# Designing a minibinder against a Fur family nickel uptake regulator: what each change does

The target is a Fur family nickel uptake regulator from Actinokineospora, and the sequence below may be just one domain of it. Fur family proteins are metal-responsive regulators of transcription. Nobody has measured binding here: the structures and all the effects described are computed predictions.

Target sequence: MDTAHSLEDRRAHLRATLHERGMRMTPQRQLVLDALLVLEHATPEQVCAHVQRATPTVNITTIYRTLELLEGLALVRHTHLGHGAPTYSVHEHQHVHLVCHRCGHVVESPKAVMDQLCGTLRATHGFELDASHLALSGTCQTCSQETP

Starting binder, 65 residues: SREERLIRYMFRAYDELMEYDEAGAADAEDDEEFRYRFRVMDAFLEMPRYRRAFDEYLYERRRRQ

Co-folded model of the target and the binder:
């Protein structure tokens, strides 16, 4: 495993992406992106709670605005399991989301797990699966081990 | 009803805040109208019923994209 990349490497990449789009890395944008890098998947309320531990003056409105702006810049994406508050993550084309329909926990899995499925769909149906807009619903290990 | 009008007002206030950001207004936080709309949104999002309506608004907007 050579995942010794620090959060600083990921921050630098995100900053460069913002600059390419003519945008600055403001304190609010940095706080939200940092929260998502740590949490991996979070609702706006979860991001807000995380940020407020270190910076109590940041309001929930700031979180919602910042998430929507970053999503419009393709730095962040949302995942829905039906109605309700979406979960957000840093936009990396290398992952798919596994969503537990019992507890709402989101697992970020390497996109490569979908490679055989994508290839099969392409070969048999000519279908190009867009896994970057896909969430897979199921039951996490914890919920599967609990009796209903 | 009054609550329905308040909810629509909340949606409009948010959309106006986002227009400031999309226009790239670096000095938006110095604008009195911007700060007022920001406080209005904070007041709404403190209330669970309005926050739920707001989350639904965002879901519906994204579904149309």
């Amino acid at each position: 495993m050579d995942t010794a990349h620090s959060l600083e490497d990921r921050r630098a990449h995100l900053r460069a992406t913002l600059h390419e789009r003519g945008m600055r890395m403001t304190p609010q944008r940095q706080l939200v992106l940092d929260a998502l890098l740590v949490l991996e998947h979070a609702t706006p309320e979860q991001v807000c709670a995380h940020v407020q531990r270190a910076t109590p003056t940041v309001n929930i409105t700031t979180i919602y605005r910042t998430l929507e702006l970053l999503e419009g810049l393709a730095l962040v994406r949302h995942t829905h399991l039906g109605h309700g508050a979406p979960t957000y993550s840093v936009h990396e084309h290398q992952h798919v989301h596994l969503v537990c329909h019992r507890c709402g926990h989101v697992v970020e899995s390497p996109k490569a797990v979908m490679d055989q499925l994508c290839g099969t769909l392409r070969a048999t149906h000519g279908f190009e699966l867009d896994a970057s807009h896909l969430a897979l619903s199921g039951t996490c290990q914890t919920c599967s081990q609990e009796t209903p | 009803s009054r609550e329905e009008r308040l909810i629509r007002y909340m949606f409009r206030a948010y959309d106006e805040l986002m227009e400031y950001d999309e226009a790239g207004a670096a000095d938006a936080e110095d604008d009195e109208e911007f700060r007022y709309r920001f406080r209005v949104m904070d007041a709404f999002l403190e209330m669970p019923r309005y926050r739920r309506a707001f989350d639904e608004y965002l879901y519906e907007r994204r579904r149309r994209q």

The starting design is predicted to sit with three helices against the target, mostly around the target helix that carries Y64, R65, E68 and E71. Binder helix 1 places Y14, L17, M18 and D21 around R65, with D21 forming a salt bridge to it. Helix 2 adds F34 and F38 near R65, M41 and D42 at T61, and L45 against I60 and Y64. Helix 3 lays F54 and L58 on Y64, while its arginines R51, R61 and R62 pair with the target acids E45, E68 and E71. Y59, also on helix 3, rests on H80 and H83.

Each variant below is compared with the best design so far, which I call the reference.

## 1. Positions 42, 51, 55 and 61

This variant carries four changes: D to N at position 42, R to K at 51, D to E at 55 and R to E at 61. In the reference, D42 hydrogen-bonds to the target's N59 and T61, R51 pairs with E45, D55 hydrogen-bonds to Y64 and packs against A85, and R61 pairs with E68.

For binding to the target, the four changes together are predicted to be detrimental, by a plain margin. The reference stays as it is. The model does not settle on a reliable placement for the new side chains, so their contacts can't be read. One likely contributor is E61, which would put a negative charge where R61 met the negative E68, but nothing here separates the four.

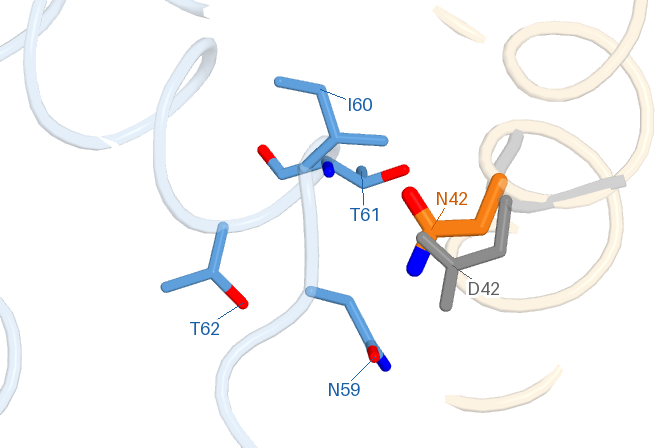
Close-up of D to N at position 42, laid onto the earlier design's pose, with the old side chain gray, the new one orange and target residues N59, I60, T61 and T62 blue. Throughout, dashed lines are the polar contacts of just the one model drawn; the text counts only contacts that most of the models share.

## 2. Positions 55 and 58

Here the changes are D to S at position 55 and L to M at position 58, both on helix 3. D55 has its hydrogen bond to Y64 and its contact with A85; L58 packs on Y64.

The sequence containing both changes is predicted to bind the target more loosely, again by a plain margin, and the reference is kept. The new contacts are not modelled with confidence. Serine is smaller than aspartate and uncharged, so a weaker hold on Y64 is a reasonable guess, though the methionine could share the blame.

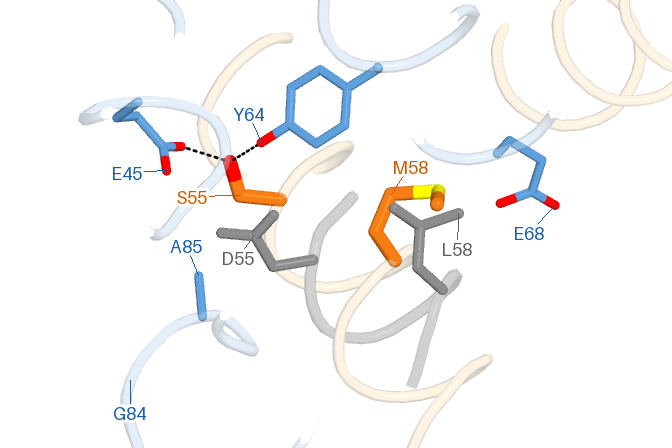
Close-up of D to S at position 55 and L to M at position 58, with target residues E45, Y64, E68, G84 and A85.

## 3. Positions 38 and 55

Two changes again: F to I at position 38 on helix 2, and D to H at position 55. F38 packs on the target's N59, T61, T62 and R65. D55 is the same residue as before, touching Y64 and A85.

The variant's affinity probably rises above the running best, so it becomes the new reference. H55 keeps the hydrogen bond to Y64 and now also packs on Y64, A85 and P86. I38 touches less than phenylalanine did, keeping T61 and R65. Meanwhile D42 gains a side-chain hydrogen bond to the backbone of T61 and loses the one to N59. My inference is that the histidine ring helps by offering more surface to Y64 and its neighbours, but the isoleucine's share is unknown.

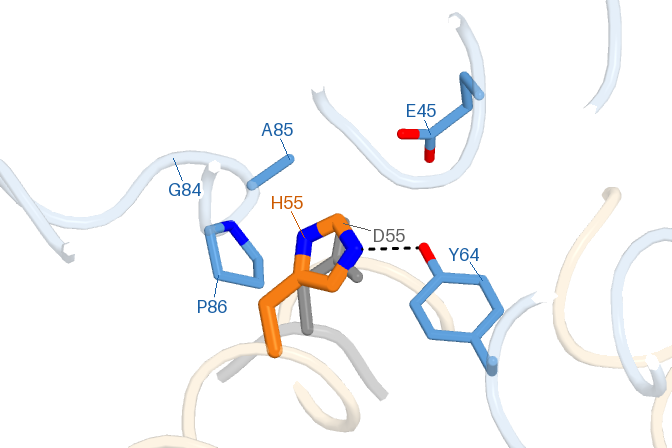
Close-up of D to H at position 55, with target residues E45, Y64, G84, A85 and P86.

## 4. Position 42

A single change, D to N at position 42 on helix 2. In the current reference, D42 packs on N59 and hydrogen-bonds to T61 through both its side chain and its own backbone.

Following this change, the binder is predicted to bind the target less tightly, by a plain margin, so D42 stays. No dependable contacts are modelled for N42. Asparagine is nearly the same size as aspartate but has no negative charge, so the charge itself probably matters for how well this position holds the polar T61.

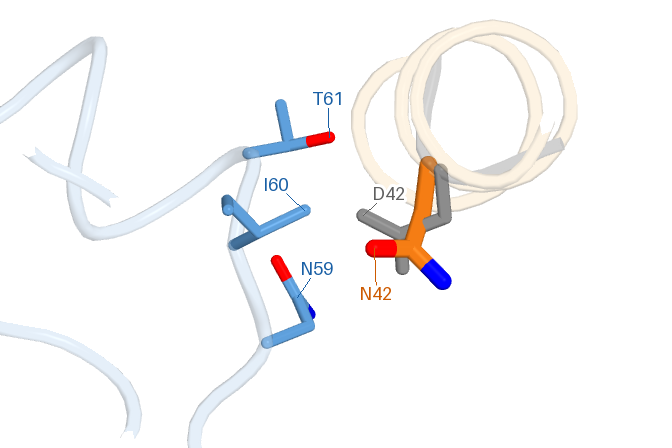
Close-up of D to N at position 42, with target residues N59, I60 and T61.

## 5. Position 54

Next is F to H at position 54, on helix 3. F54 does one job in the reference: it packs on Y64.

When this change is modelled, the complex with the target is predicted to be destabilized, and heavily. The reference keeps F54. The histidine has no trustworthy placement. It is still a ring, but a smaller and more polar one, which likely makes it a poorer partner for the face of Y64.

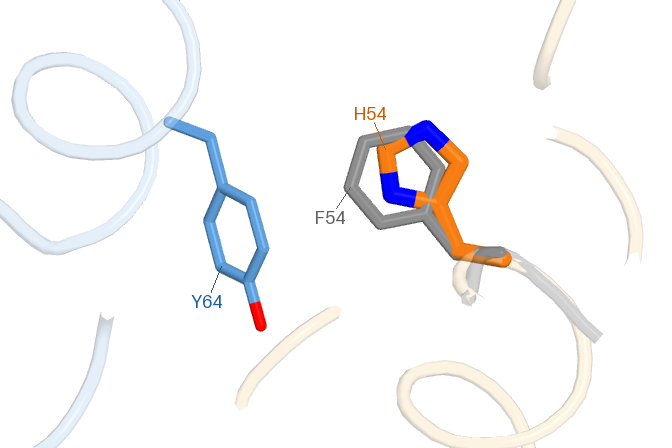
Close-up of F to H at position 54, laid onto the earlier design's pose, with target residue Y64.

## 6. Position 14

This variant has Y to F at position 14, on helix 1. The change removes one hydroxyl group. Y14 hydrogen-bonds to the backbone of Y64 and to E68, and packs on R65 and E68.

For binding to the target, the change is predicted to be beneficial, by a large margin, and F14 joins the reference. Both hydrogen bonds disappear, yet F14 now packs on Y64 as well as R65 and E68, and L58 picks up a contact with E68. The likely reading is that a greasy ring suits this spot better than a polar one, even at the price of two hydrogen bonds.

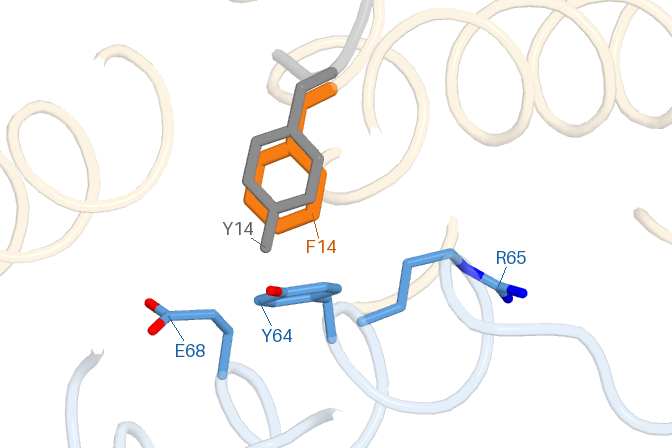
Close-up of Y to F at position 14, with target residues Y64, R65 and E68.

## 7. Position 42 again

Now D to G at position 42, which removes the side chain altogether. D42 still has its packing on N59 and its set of hydrogen bonds to T61.

The sequence containing G42 is predicted to bind the target much more loosely, and the reference is unchanged. Only the hydrogen bond from the residue's own backbone to T61 survives. I38 shifts, gaining contact with N59 and a backbone hydrogen bond to T61 but losing R65. The lost side-chain contacts are the probable reason.

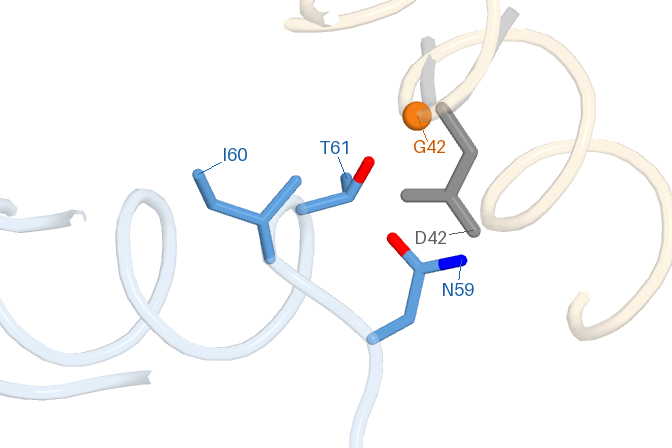
Close-up of D to G at position 42, with target residues N59, I60 and T61.

## 8. A large side chain at position 42

The same position takes the opposite kind of change, D to Y. The contacts at stake are the same ones, with N59 and T61.

The Y42 variant's affinity probably sinks far below the running best, so D42 remains. The new side chain isn't confidently placed. Tyrosine is much bulkier than aspartate and carries no charge, so it probably neither fits nor replaces what D42 offers T61.

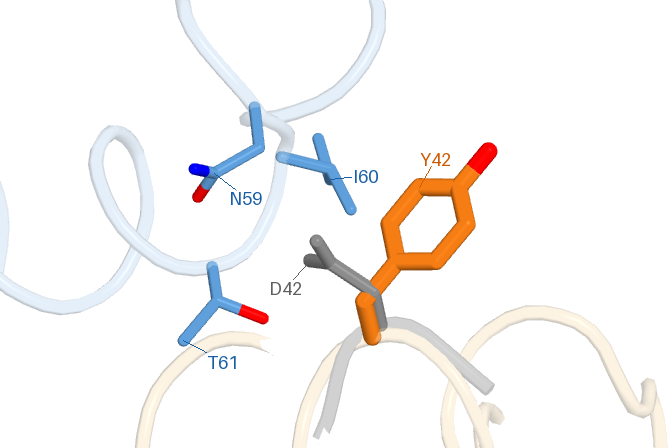
Close-up of D to Y at position 42, laid onto the earlier design's pose, with target residues N59, I60 and T61.

## 9. Positions 17, 26, 54 and 62

Four changes: L to P at position 17, A to R at 26, F to Y at 54 and R to E at 62. L17 packs on R65, A26 only grazes R24, and F54 packs on Y64. R62 forms salt bridges with E68 and E71 and also packs on H78.

Following these changes, the binder is predicted to bind the target far less tightly, and none is carried forward. No new contact can be read with confidence. E62 would face two target acids with a like charge, which probably hurts, but the other three changes can't be cleared.

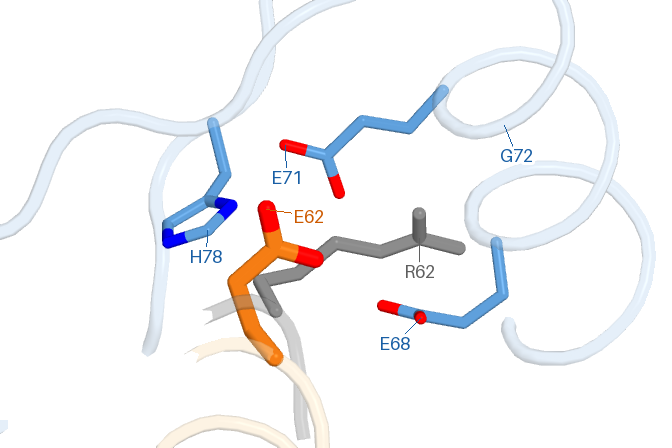
Close-up of R to E at position 62, laid onto the earlier design's pose, with target residues E68, E71, G72 and H78.

## 10. Positions 45, 51, 61 and 62

Another four: L to N at position 45, R to K at 51, R to W at 61 and R to P at 62. L45 packs on I60 and Y64, R51 pairs with E45, R61 pairs with E68, and R62 pairs with E68 and E71.

When these changes are modelled together, the complex is predicted to be strongly destabilized, and the reference stands. The replacements have no reliable pose. Two positive charges facing target acids are gone, a likely part of the loss, though N45 also swaps a greasy contact for a polar one.

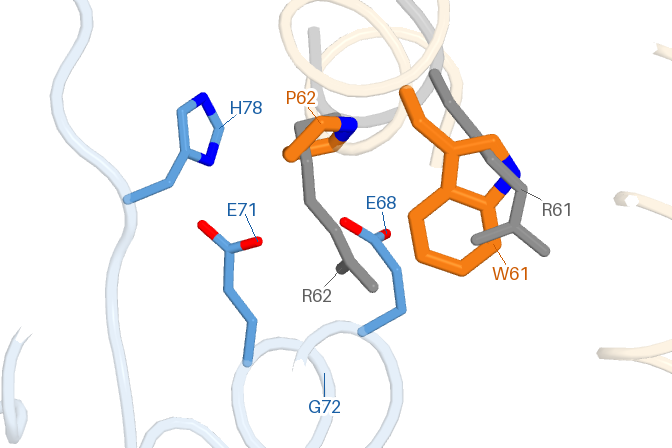
Close-up of R to P at position 62 and R to W at position 61, laid onto the earlier design's pose, with target residues E68, E71, G72 and H78.

## 11. Positions 14, 22, 41 and 54

The changes are F to Y at position 14, E to R at 22, M to G at 41 and F to N at 54. F14 packs on Y64, R65 and E68; E22 makes only slight contact with M23 and L69; M41 packs on T61; F54 packs on Y64.

For binding to the target, this combination is predicted to be detrimental by a large margin, so the reference is retained. The new contacts are unclear. Three of the four changes trim or polarize greasy contacts, which is the probable theme, without showing which one costs most.

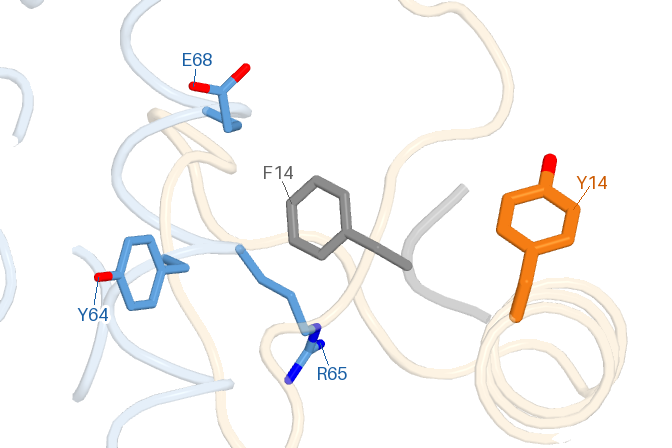
Close-up of F to Y at position 14, laid onto the earlier design's pose, with target residues Y64, R65 and E68.

## 12. Positions 42 and 59

This pair is D to N at position 42 and Y to E at position 59. D42 holds N59 and T61 as before, and the binder's Y59, on helix 3, packs on H80.

The sequence containing both is predicted to bind the target with essentially unchanged tightness, and the reference is not replaced. N42 reproduces every contact D42 made. E59 gives up H80 but hydrogen-bonds to H78 and packs on it. Since N42 alone was predicted to cost affinity, E59 may be paying some of that back.

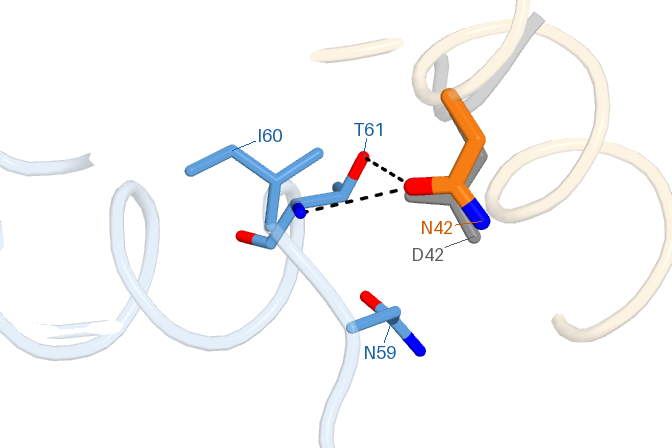
Close-up of D to N at position 42, with target residues N59, I60 and T61.

## 13. Positions 17 and 54

Here L goes to F at position 17 and F goes to Y at position 54. L17 packs on R65, F54 on Y64.

The variant's affinity probably sinks far below the running best, and both original residues stay. Neither new side chain is placed with confidence. The added hydroxyl at 54 or the larger ring at 17 could be to blame; the pair doesn't tell us which.

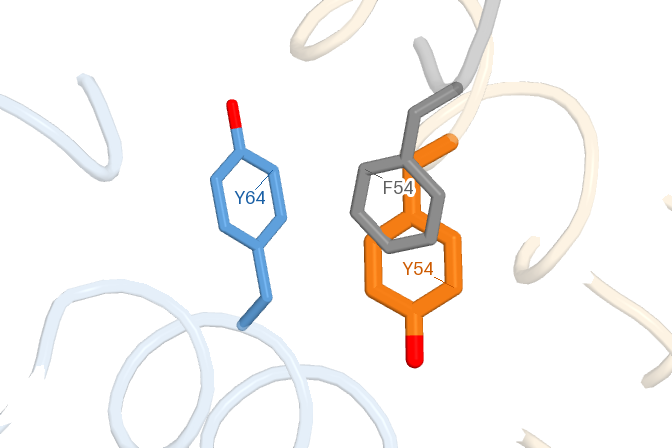
Close-up of F to Y at position 54, with target residue Y64.

## 14. Positions 14, 28, 55 and 59

Four changes: F to Y at position 14, A to R at 28, H to E at 55 and Y to W at 59. F14 packs on Y64, R65 and E68. A28, in a loop, has no steady contact. H55 hydrogen-bonds to Y64 and packs on Y64, A85 and P86, while Y59 packs on H80.

Following these changes, the binder is predicted to bind the target much less tightly, so the reference holds. Y14 regains a hydrogen bond to E68 but loses Y64; E55 loses P86; W59 still packs on H80; and L58 lets go of E68. D21 and R51 gain packing on L69 and E45. The lost packing around Y64 is a plausible cause, though the changes aren't separated.

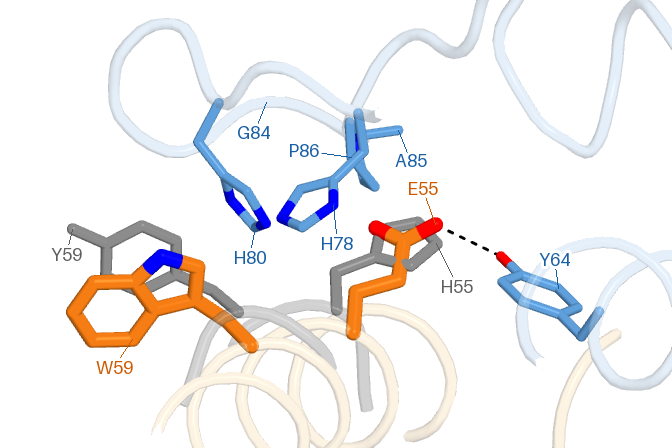
Close-up of H to E at position 55 and Y to W at position 59, with target residues Y64, H78, H80, G84, A85 and P86.

## 15. Positions 7, 16, 40 and 59

The changes are I to K at position 7, E to R at 16, V to L at 40 and Y to E at 59. The first three positions have no steady contact with the target; Y59 packs on H80.

When these are modelled, the complex is predicted to be stabilized, by a plain margin, and all four enter the reference. K7, R16 and L40 still touch nothing on the target. E59 now hydrogen-bonds to H78 and packs on both H78 and H80. That makes E59 the likeliest source of the gain, since an acid pairs well with histidine, but the other three may contribute indirectly.

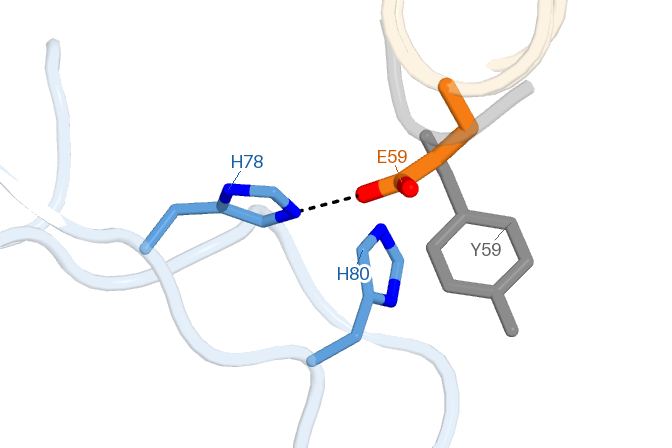
Close-up of Y to E at position 59, with target residues H78 and H80.

## 16. Position 42 in the new background

D to N at position 42 returns, now alongside E59. D42 still packs on N59 and hydrogen-bonds to T61.

For binding to the target, the change is predicted to be detrimental, by a plain margin, and D42 is kept. N42 keeps all the listed contacts, and the only loss is E59's packing on H80. The contacts therefore don't fully explain the result; the missing negative charge is the best inference.

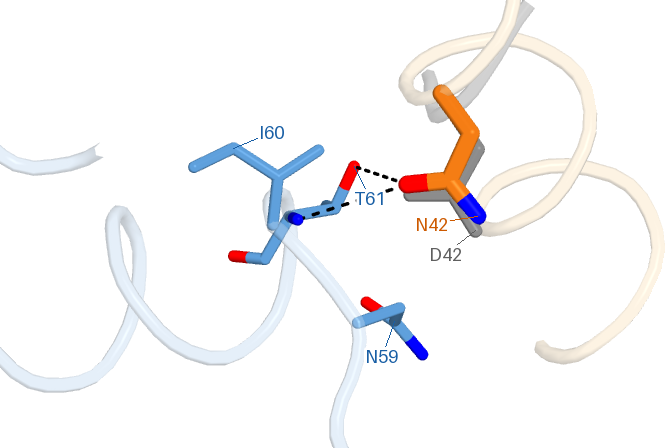
Close-up of D to N at position 42, with target residues N59, I60 and T61.

## 17. Position 30

Finally, D to R at position 30, in a loop. D30 has no steady contact with the target.

The sequence containing R30 is predicted to bind the target about as tightly as the reference, which stays in place. R30 makes no steady contact either, so even a full reversal of charge probably matters little this far from the interface.

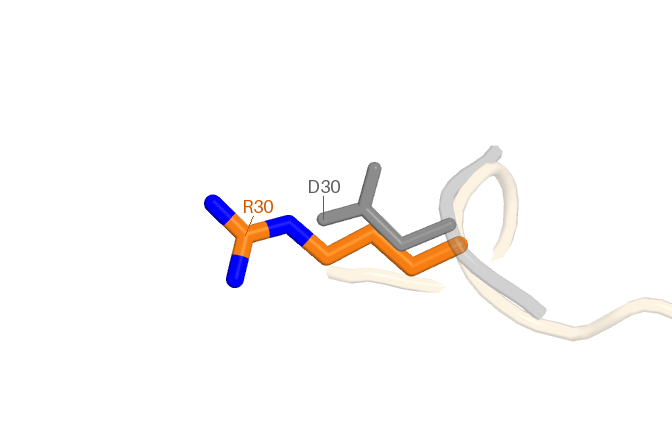
Close-up of D to R at position 30, where no target residue is close enough to be drawn.

## The best design and what this target wants

The overall best is the variant from section 15. It differs from the start by F14, I38, H55 and E59 at the interface, plus K7, R16 and L40 away from it, and its predicted affinity is far above the starting design's.

Final binder: SREERLKRYMFRAFDRLMEYDEAGAADAEDDEEFRYRIRLMDAFLEMPRYRRAFHEYLEERRRRQ

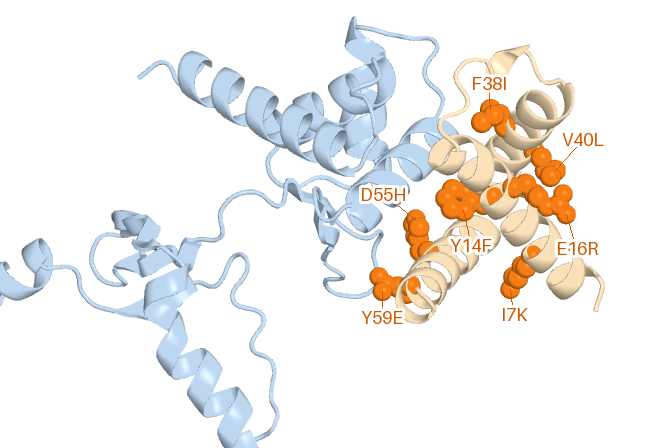
The whole final complex, with the target pale blue, the binder pale orange and the side chains that differ from the start shown as orange spheres.

The predictions favor greasy side chains around the target's Y64. Position 14 wants phenylalanine rather than tyrosine: that change alone brought a large predicted gain, and both variants that reversed it, among other changes, fell well behind. Position 54 also wants phenylalanine. Histidine alone is costly there, and tyrosine and asparagine appear only in combinations that lose.

Position 42 wants aspartate. Glycine and tyrosine are strongly disfavored, and asparagine is predicted to be weaker both times it is tried alone, even when its contacts look the same. So a matching contact pattern isn't proof of an equal replacement.

Position 55 seems to suit histidine, which reaches Y64, A85 and P86, and position 59 seems to suit glutamate facing H78 and H80. Both gains came with other changes, so hold these two more loosely.

The target's acids, E45, E68 and E71, call for positive partners, which R51 and R62 supply in the final design. Avoid acids or proline at position 62; the evidence is only from combinations, but the charge logic is consistent. Likewise, D21 pairs with the target's R65, with L17, M18, F34 and I38 packed around it. Changes away from the interface, such as the one at position 30, are expected to matter far less.